# Side-chain substitutions in a minibinder against a MazG-like domain

The target, an NTP pyrophosphohydrolase MazG-like domain-containing protein, presents a mostly helical surface on which acidic and basic side chains lie close to a few nonpolar ones. A binder has to cover this mixed surface while compensating the charged groups that it shields from water. All structures and outcomes described here are computed predictions rather than measurements.

Target sequence: MNTLDQLVKAVEQWSIDKDLHNGNSDRQALKFYEEAGEVASALSRGQMDALKDGIGDTVVTLIILAQQHDMTLQECLQYAYDEIKGRKGKTINGTFIKEADLKE

Starting minibinder, 94 residues: SPLDEEEEEFIEDVEEAFERILRYFREGRLDAGEALDRLAGLYSFVRALLKNYGKRPAENPELKAEVLRELRERVDEIFEDVLERVKEIVRAQQ

The two are predicted to dock like this:
Amino acid sequence: MNTLDQLVKAVEQWSIDKDLHNGNSDRQALKFYEEAGEVASALSRGQMDALKDGIGDTVVTLIILAQQHDMTLQECLQYAYDEIKGRKGKTINGTFIKEADLKE
Amino acid sequence: SPLDEEEEEFIEDVEEAFERILRYFREGRLDAGEALDRLAGLYSFVRALLKNYGKRPAENPELKAEVLRELRERVDEIFEDVLERVKEIVRAQQ
Repeated sequence: MNTLDQLVKAVEQWSIDKDLHNGNSDRQALKFYEEAGEVASALSRGQMDALKDGIGDTVVTLIILAQQHDMTLQECLQYAYDEIKGRKGKTINGTFIKEADLKE
Repeated sequence: SPLDEEEEEFIEDVEEAFERILRYFREGRLDAGEALDRLAGLYSFVRALLKNYGKRPAENPELKAEVLRELRERVDEIFEDVLERVKEIVRAQQ
């Protein structure tokens, strides 16, 4: 099994080889939306192999979208993580609730 | 048509996305409520993409405005066509 870094780099190279990294980002965003729908379908029907495929396809789509805007998935994820790592709150019924949204 | 090749390809992608929802409905993979929810969500998302397209600066704003009007019209036609076809199937099941 490849590491996550190896997989991301392989997908990026595959995208470059197929000239997808230069594609229209509105078309890529539409593809992202379609993959989200596939994930929802897999969850609704309890289809675990389809869910795995949908999660993976969604990530692939986002890697390509990032390339189309001169970003990497790594820097986008780092940007998001920097925000969440300082977030305060607690988990109630399996859902993280920000401190600002907690009622006293 | 004022659309260039890339814009026509975008419309083809939109049509395919709507047709896929209809196919899932016909195959029983979605019930009617799920199909209607998916159609409405996809339509809303595509309209948001067109709104963002309209905000981008352009060298020829008059042509861009014409293109945007055509894109919106094509998207509305696709949505209305697929929605009506779902309604026809529901009526036939009653």

In helix 1 of the starting binder, E6 hydrogen-bonds to target N24, E9 and D13 form salt bridges with target R27, and F10 lies against target D26 and R27. Further along, binder A17 and R20 meet target E34, and binder Y24 hydrogen-bonds to target E38. In helix 2, binder R38 engages target G37 and S41, while binder G41, L42 and F45 gather around target Y33, with F45 also reaching target A29. From the loops, binder R29 makes a backbone hydrogen bond with target R45, and binder R56 pairs with target D26.

Each candidate is made from the best design so far and compared with it.

## Y to R at position 24, L to R at 30 and E to H at 34

With these three substitutions, the binder is predicted to bind the target about as strongly as before. Binder R24 replaces the tyrosine's hydrogen bond and packing with a salt bridge to the same target residue, E38. In the loop, binder R30 hydrogen-bonds to target S41, which the leucine only grazed, but binder R38 loses its own bond to that serine. Binder H34 gives up the glutamate's marginal contact with target S44 and R45. Gains and losses may roughly cancel, and the starting design is retained.

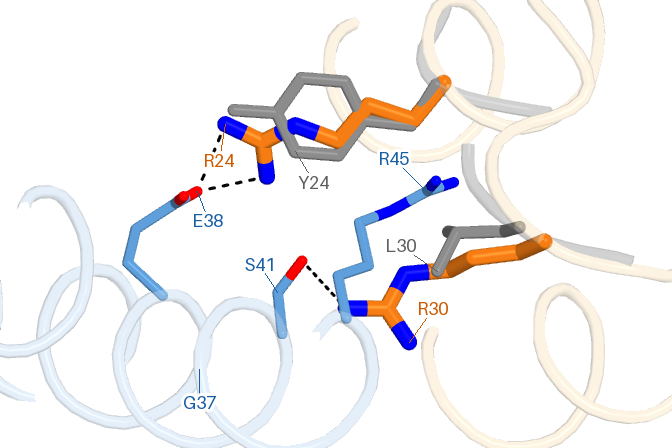
L to R at position 30 and Y to R at position 24, with old side chains in gray, new ones in orange and target G37, E38, S41 and R45 in blue. Throughout, dashed lines are the polar contacts of just the one model drawn; the description keeps to bonds found in a majority of the models.

## R to Y at position 29

The model estimates that R to Y at position 29 leaves binding essentially unchanged. This loop residue keeps its backbone hydrogen bond with target R45, and the tyrosine also leans against that arginine. The added contact brings no clear benefit, so the substitution is set aside.

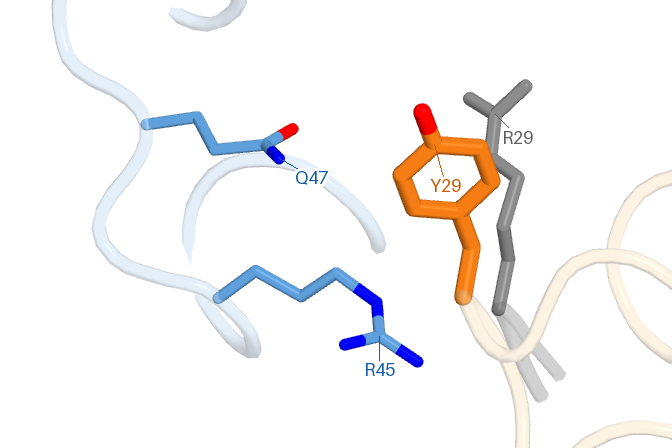
R to Y at position 29, beside target R45 and Q47.

## E to L at position 9

In predicted binding, the candidate with E to L at position 9 is improved. This helix 1 position exchanges a salt bridge with target R27 for nonpolar contact with the same residue. Arginine has a hydrocarbon stem as well as a charged tip, and binder D13 already pairs with the charge, so a leucine alongside may be worth more than a second carboxylate. L9 is carried forward.

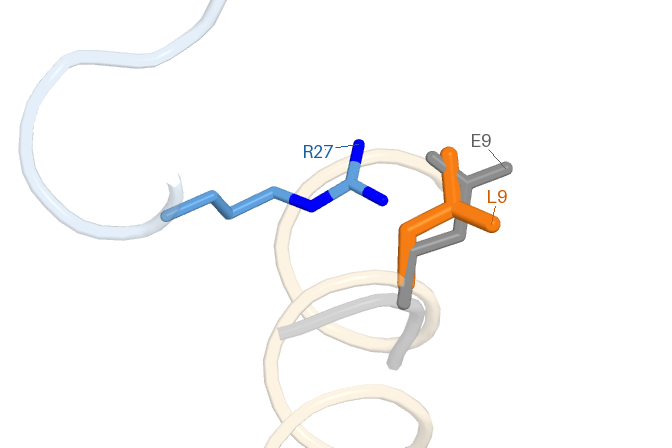
E to L at position 9, beside target R27.

## R to L at position 38

If the binder is changed from R to L at position 38, it is expected to bind less strongly. The arginine extends from helix 2 to rest against target G37, whereas leucine finds no lasting contact. Glycine leaves the target's backbone exposed, and reaching it probably takes a long side chain. Binder R38 stays.

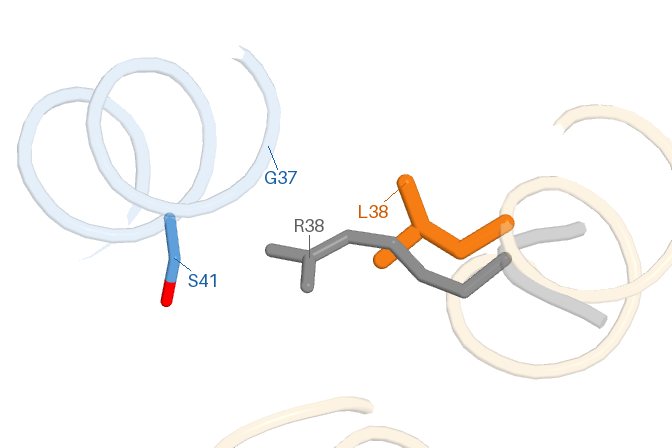
R to L at position 38, with target G37 and S41.

## D to N at position 4, I to L at 21 and L to Q at 42

The model estimates that these substitutions together boost binding. Only position 42, in helix 2, touches the target consistently, and glutamine lies against target Y33 as leucine did. Binder position 4, in a loop, and position 21, in helix 1, have no stable partner on the target before or after.

Elsewhere, binder A17 gains contact with target L30, and target E38 trades its hydrogen bond with binder Y24 for a salt bridge with binder R29. This suggests a small adjustment in how the binder sits, though no single substitution can be credited. All three are carried forward.

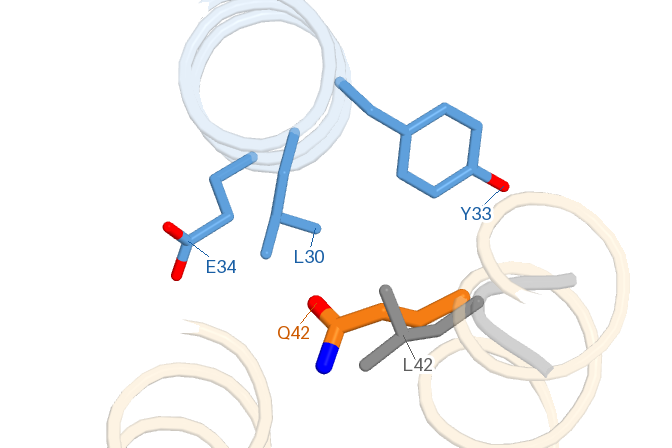
L to Q at position 42, with target L30, Y33 and E34.

## E to A at position 62

Computed binding is about the same for the candidate with E to A at position 62. Neither residue engages the target from this site in helix 3, which may be why removing the charge matters little. The best design so far is retained.

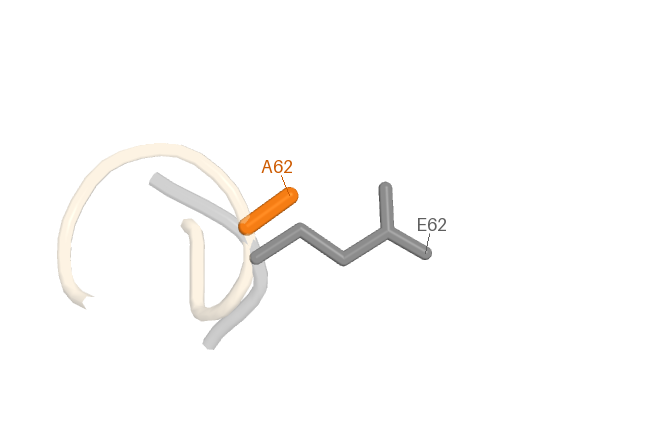
E to A at position 62, with no target residue close enough to draw.

## A to L at position 48

With A to L at position 48, the binder is predicted to bind more strongly. The contacts do not explain this: neither side chain settles against the target, and binder A17 loses its contact with target L30. The larger residue might help support helix 2 within the binder, but that is conjecture. L48 joins the best design so far.

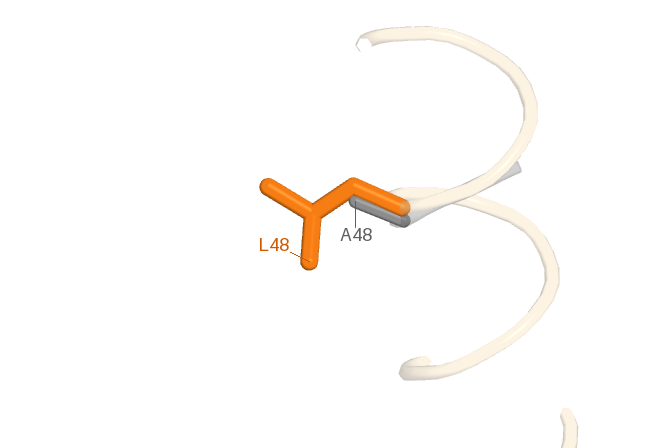
A to L at position 48, with no target residue within drawing range.

## R to K at position 20

The model estimates that R to K at position 20 diminishes binding. In helix 1, the arginine forms a salt bridge with target E34, despite the nearby positive charge of target K31. Lysine pairs with target E38 instead, and binder Y24 regains its hydrogen bond to that glutamate. Since the charge is conserved, the likely difference is arginine's longer reach and broad guanidinium group, which seem better suited to target E34. Binder R20 stays.

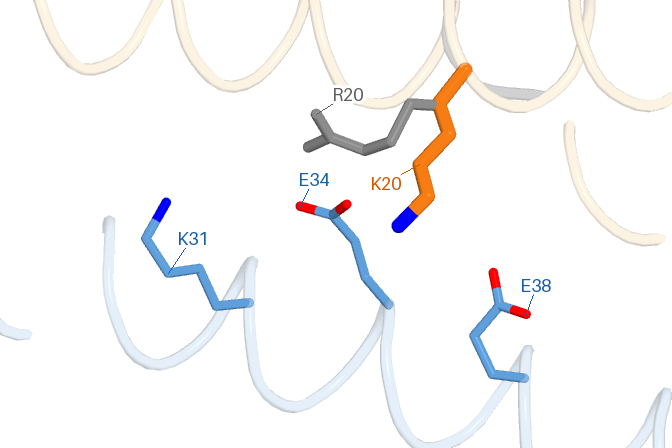
R to K at position 20, with target K31, E34 and E38.

## F to L at position 45

In predicted binding, the candidate with F to L at position 45 is severely impaired. From helix 2, the phenylalanine spans target A29 and Y33. Leucine still meets Y33 but touches target L30 in place of A29. Binder L49 gains contact with target D26, while binder R38 loses its hydrogen bond to the backbone of target G37. A flat ring plausibly fills the space over the small alanine better than a branched chain does. The substitution is discarded.

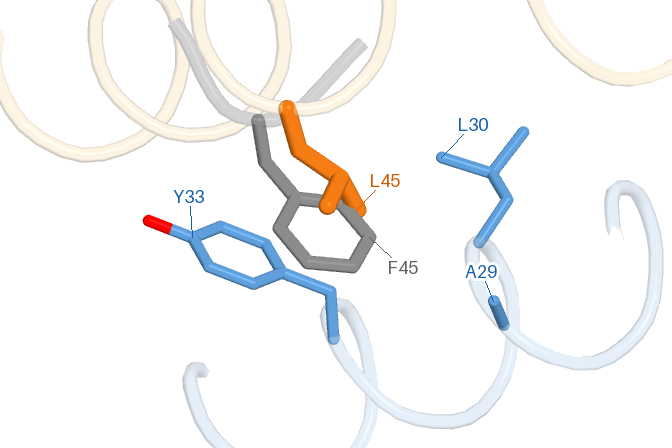
F to L at position 45, with target A29, L30 and Y33.

## F to V at position 45

If the binder is changed from F to V at position 45, it is expected to bind far less strongly. Valine touches target Y33 but not A29, and the backbone hydrogen bond between binder G41 and target Y33 disappears. The short side chain probably leaves a gap, and its branching next to the backbone is generally unfavorable in a helix. Binder F45 is retained.

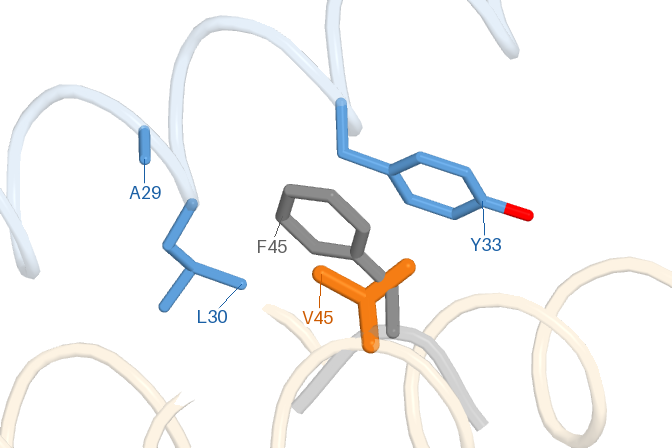
F to V at position 45, with target A29, L30 and Y33.

## L to M at position 71

The model estimates that L to M at position 71 has little effect on binding. One nonpolar residue replaces another in helix 3, and neither has a persistent contact with the target. The substitution is not carried forward.

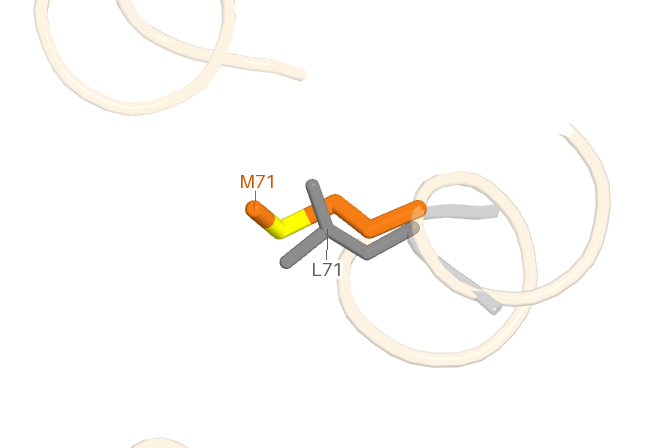
L to M at position 71, with no target residue near enough to show.

## F to M at position 45

Modelled binding is impaired for the candidate with F to M at position 45. Methionine keeps contact with target Y33 but, like leucine and valine, misses target A29. The penalty is smaller than for those residues, perhaps because a flexible, unbranched chain can fit without disturbing the neighboring hydrogen bonds. Nonpolar character alone appears insufficient here, and binder F45 stays.

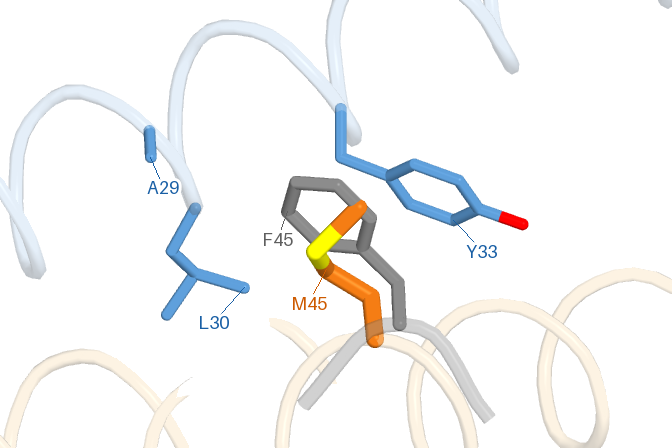
F to M at position 45, with target A29, L30 and Y33.

## D to N at position 81

With D to N at position 81, the binder is predicted to bind about as strongly as before. The substitution removes a negative charge from helix 3, at a site where neither residue engages the target. The best design so far is unchanged.

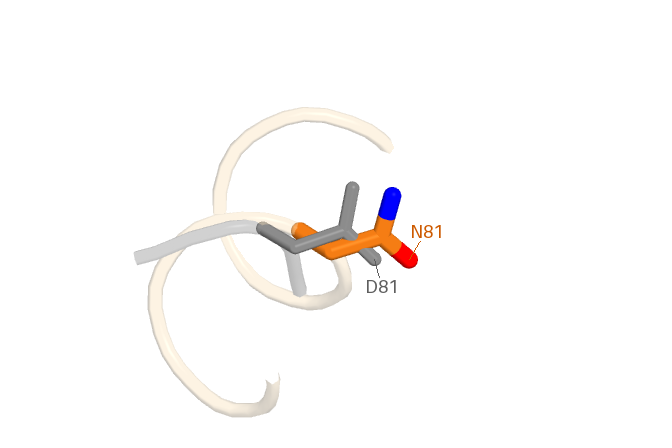
D to N at position 81, with no target residue close enough to draw.

## L to E at position 3, E to M at 34 and Q to F at 42

The model estimates that this combination diminishes binding. In the best design so far, binder E34 in helix 2 forms a salt bridge with target R45, whereas methionine only brushes target A40, S41 and S44. Binder F42 keeps the contact with target Y33 and adds target L30. Binder position 3, in a loop, has no stable target contact in either form.

Binder F10 and V14 also come against target L30, and binder R38 against target E38, but R38 loses its hydrogen bond to the backbone of target G37. The lost polar interactions may outweigh the extra packing, although the individual effects cannot be separated. None of the substitutions is kept.

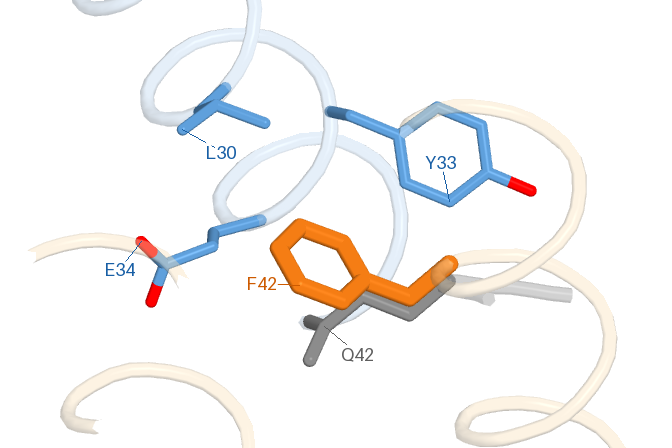
Q to F at position 42, with target L30, Y33 and E34.

## L to F at position 9, D to G at 13 and E to R at 34

In predicted binding, the candidate with these substitutions is severely impaired. Binder F9 lies against target N24 and R27 and makes a backbone hydrogen bond with R27. Binder G13 gives up the salt bridge to target R27 and only skims R27 and L30. Binder R34 hydrogen-bonds to target S44 instead of pairing with target R45.

New contacts from binder E6 to target N24, binder E16 to target R27 and binder A17 to target L30 do not compensate. The broken charge pairs and a flexible glycine within helix 1 are plausible causes, but neither is isolated. The candidate is discarded.

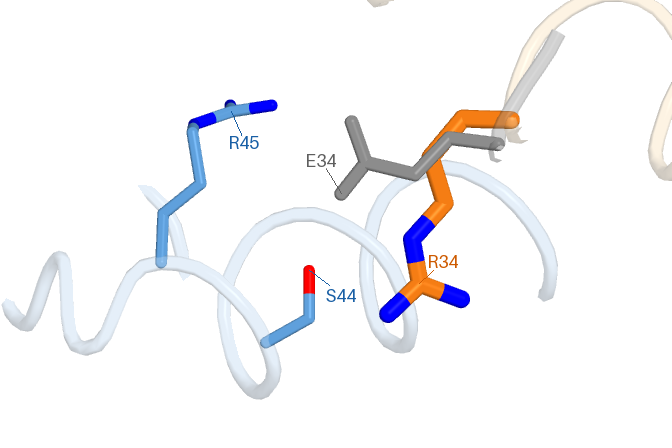
E to R at binder position 34, with target S44 and R45.

## V to A at position 67

If the binder is changed from V to A at position 67, it is expected to bind about as strongly as before. Neither side chain makes sustained contact with the target from helix 3, and the smaller one appears to be tolerated. It is not adopted.

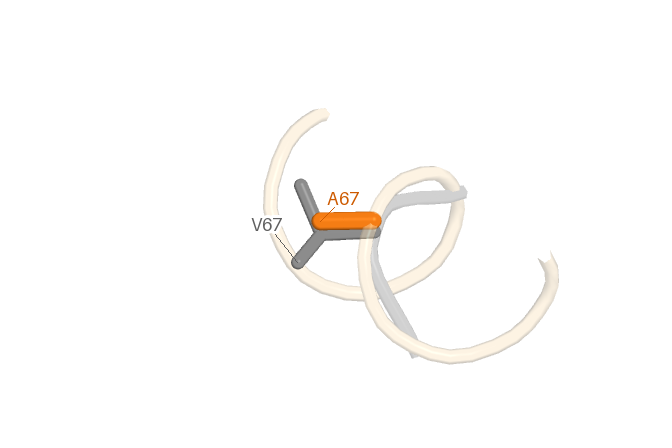
V to A at position 67, with no target residue near enough to show.

## The final design

The overall best design carries D to N at position 4, E to L at 9, I to L at 21, L to Q at 42 and A to L at 48. It is predicted to bind far better than the starting design, and its interface is modelled with confidence.

Final sequence: SPLNEEEELFIEDVEEAFERLLRYFREGRLDAGEALDRLAGQYSFVRLLLKNYGKRPAENPELKAEVLRELRERVDEIFEDVLERVKEIVRAQQ

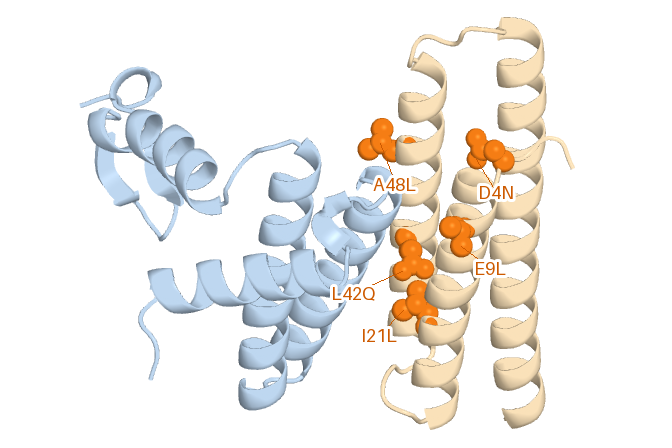
The whole final complex, with the target in pale blue, the binder in pale orange and side chains that differ from the start as orange spheres.

## What the predictions favor against this target

The clearest preference is for phenylalanine at binder position 45, spanning target A29 and Y33. Beside it, binder G41 and Q42 also engage target Y33. Around target R27, the predictions favor nonpolar contact from binder L9, alongside binder F10 and a salt bridge from binder D13.

Among the charged positions, arginine is preferred to lysine at binder position 20, facing target E34, and to leucine at position 38, where it reaches target G37, E38 and S41 in the final model. Acidic residues at binder positions 13 and 34, opposite target R27 and R45, look worth keeping, although they are changed only in combinations. Binder A17, Y24, R29 and R56 complete the interface, and leucine at position 48 is favored without an evident contact.

The predictions argue against aliphatic replacements for binder F45, against shortening binder R20 or R38 and, more tentatively, against glycine at position 13. Extra contacts alone are an unreliable guide, and the substitutions tried in helix 3 offer no predicted gain.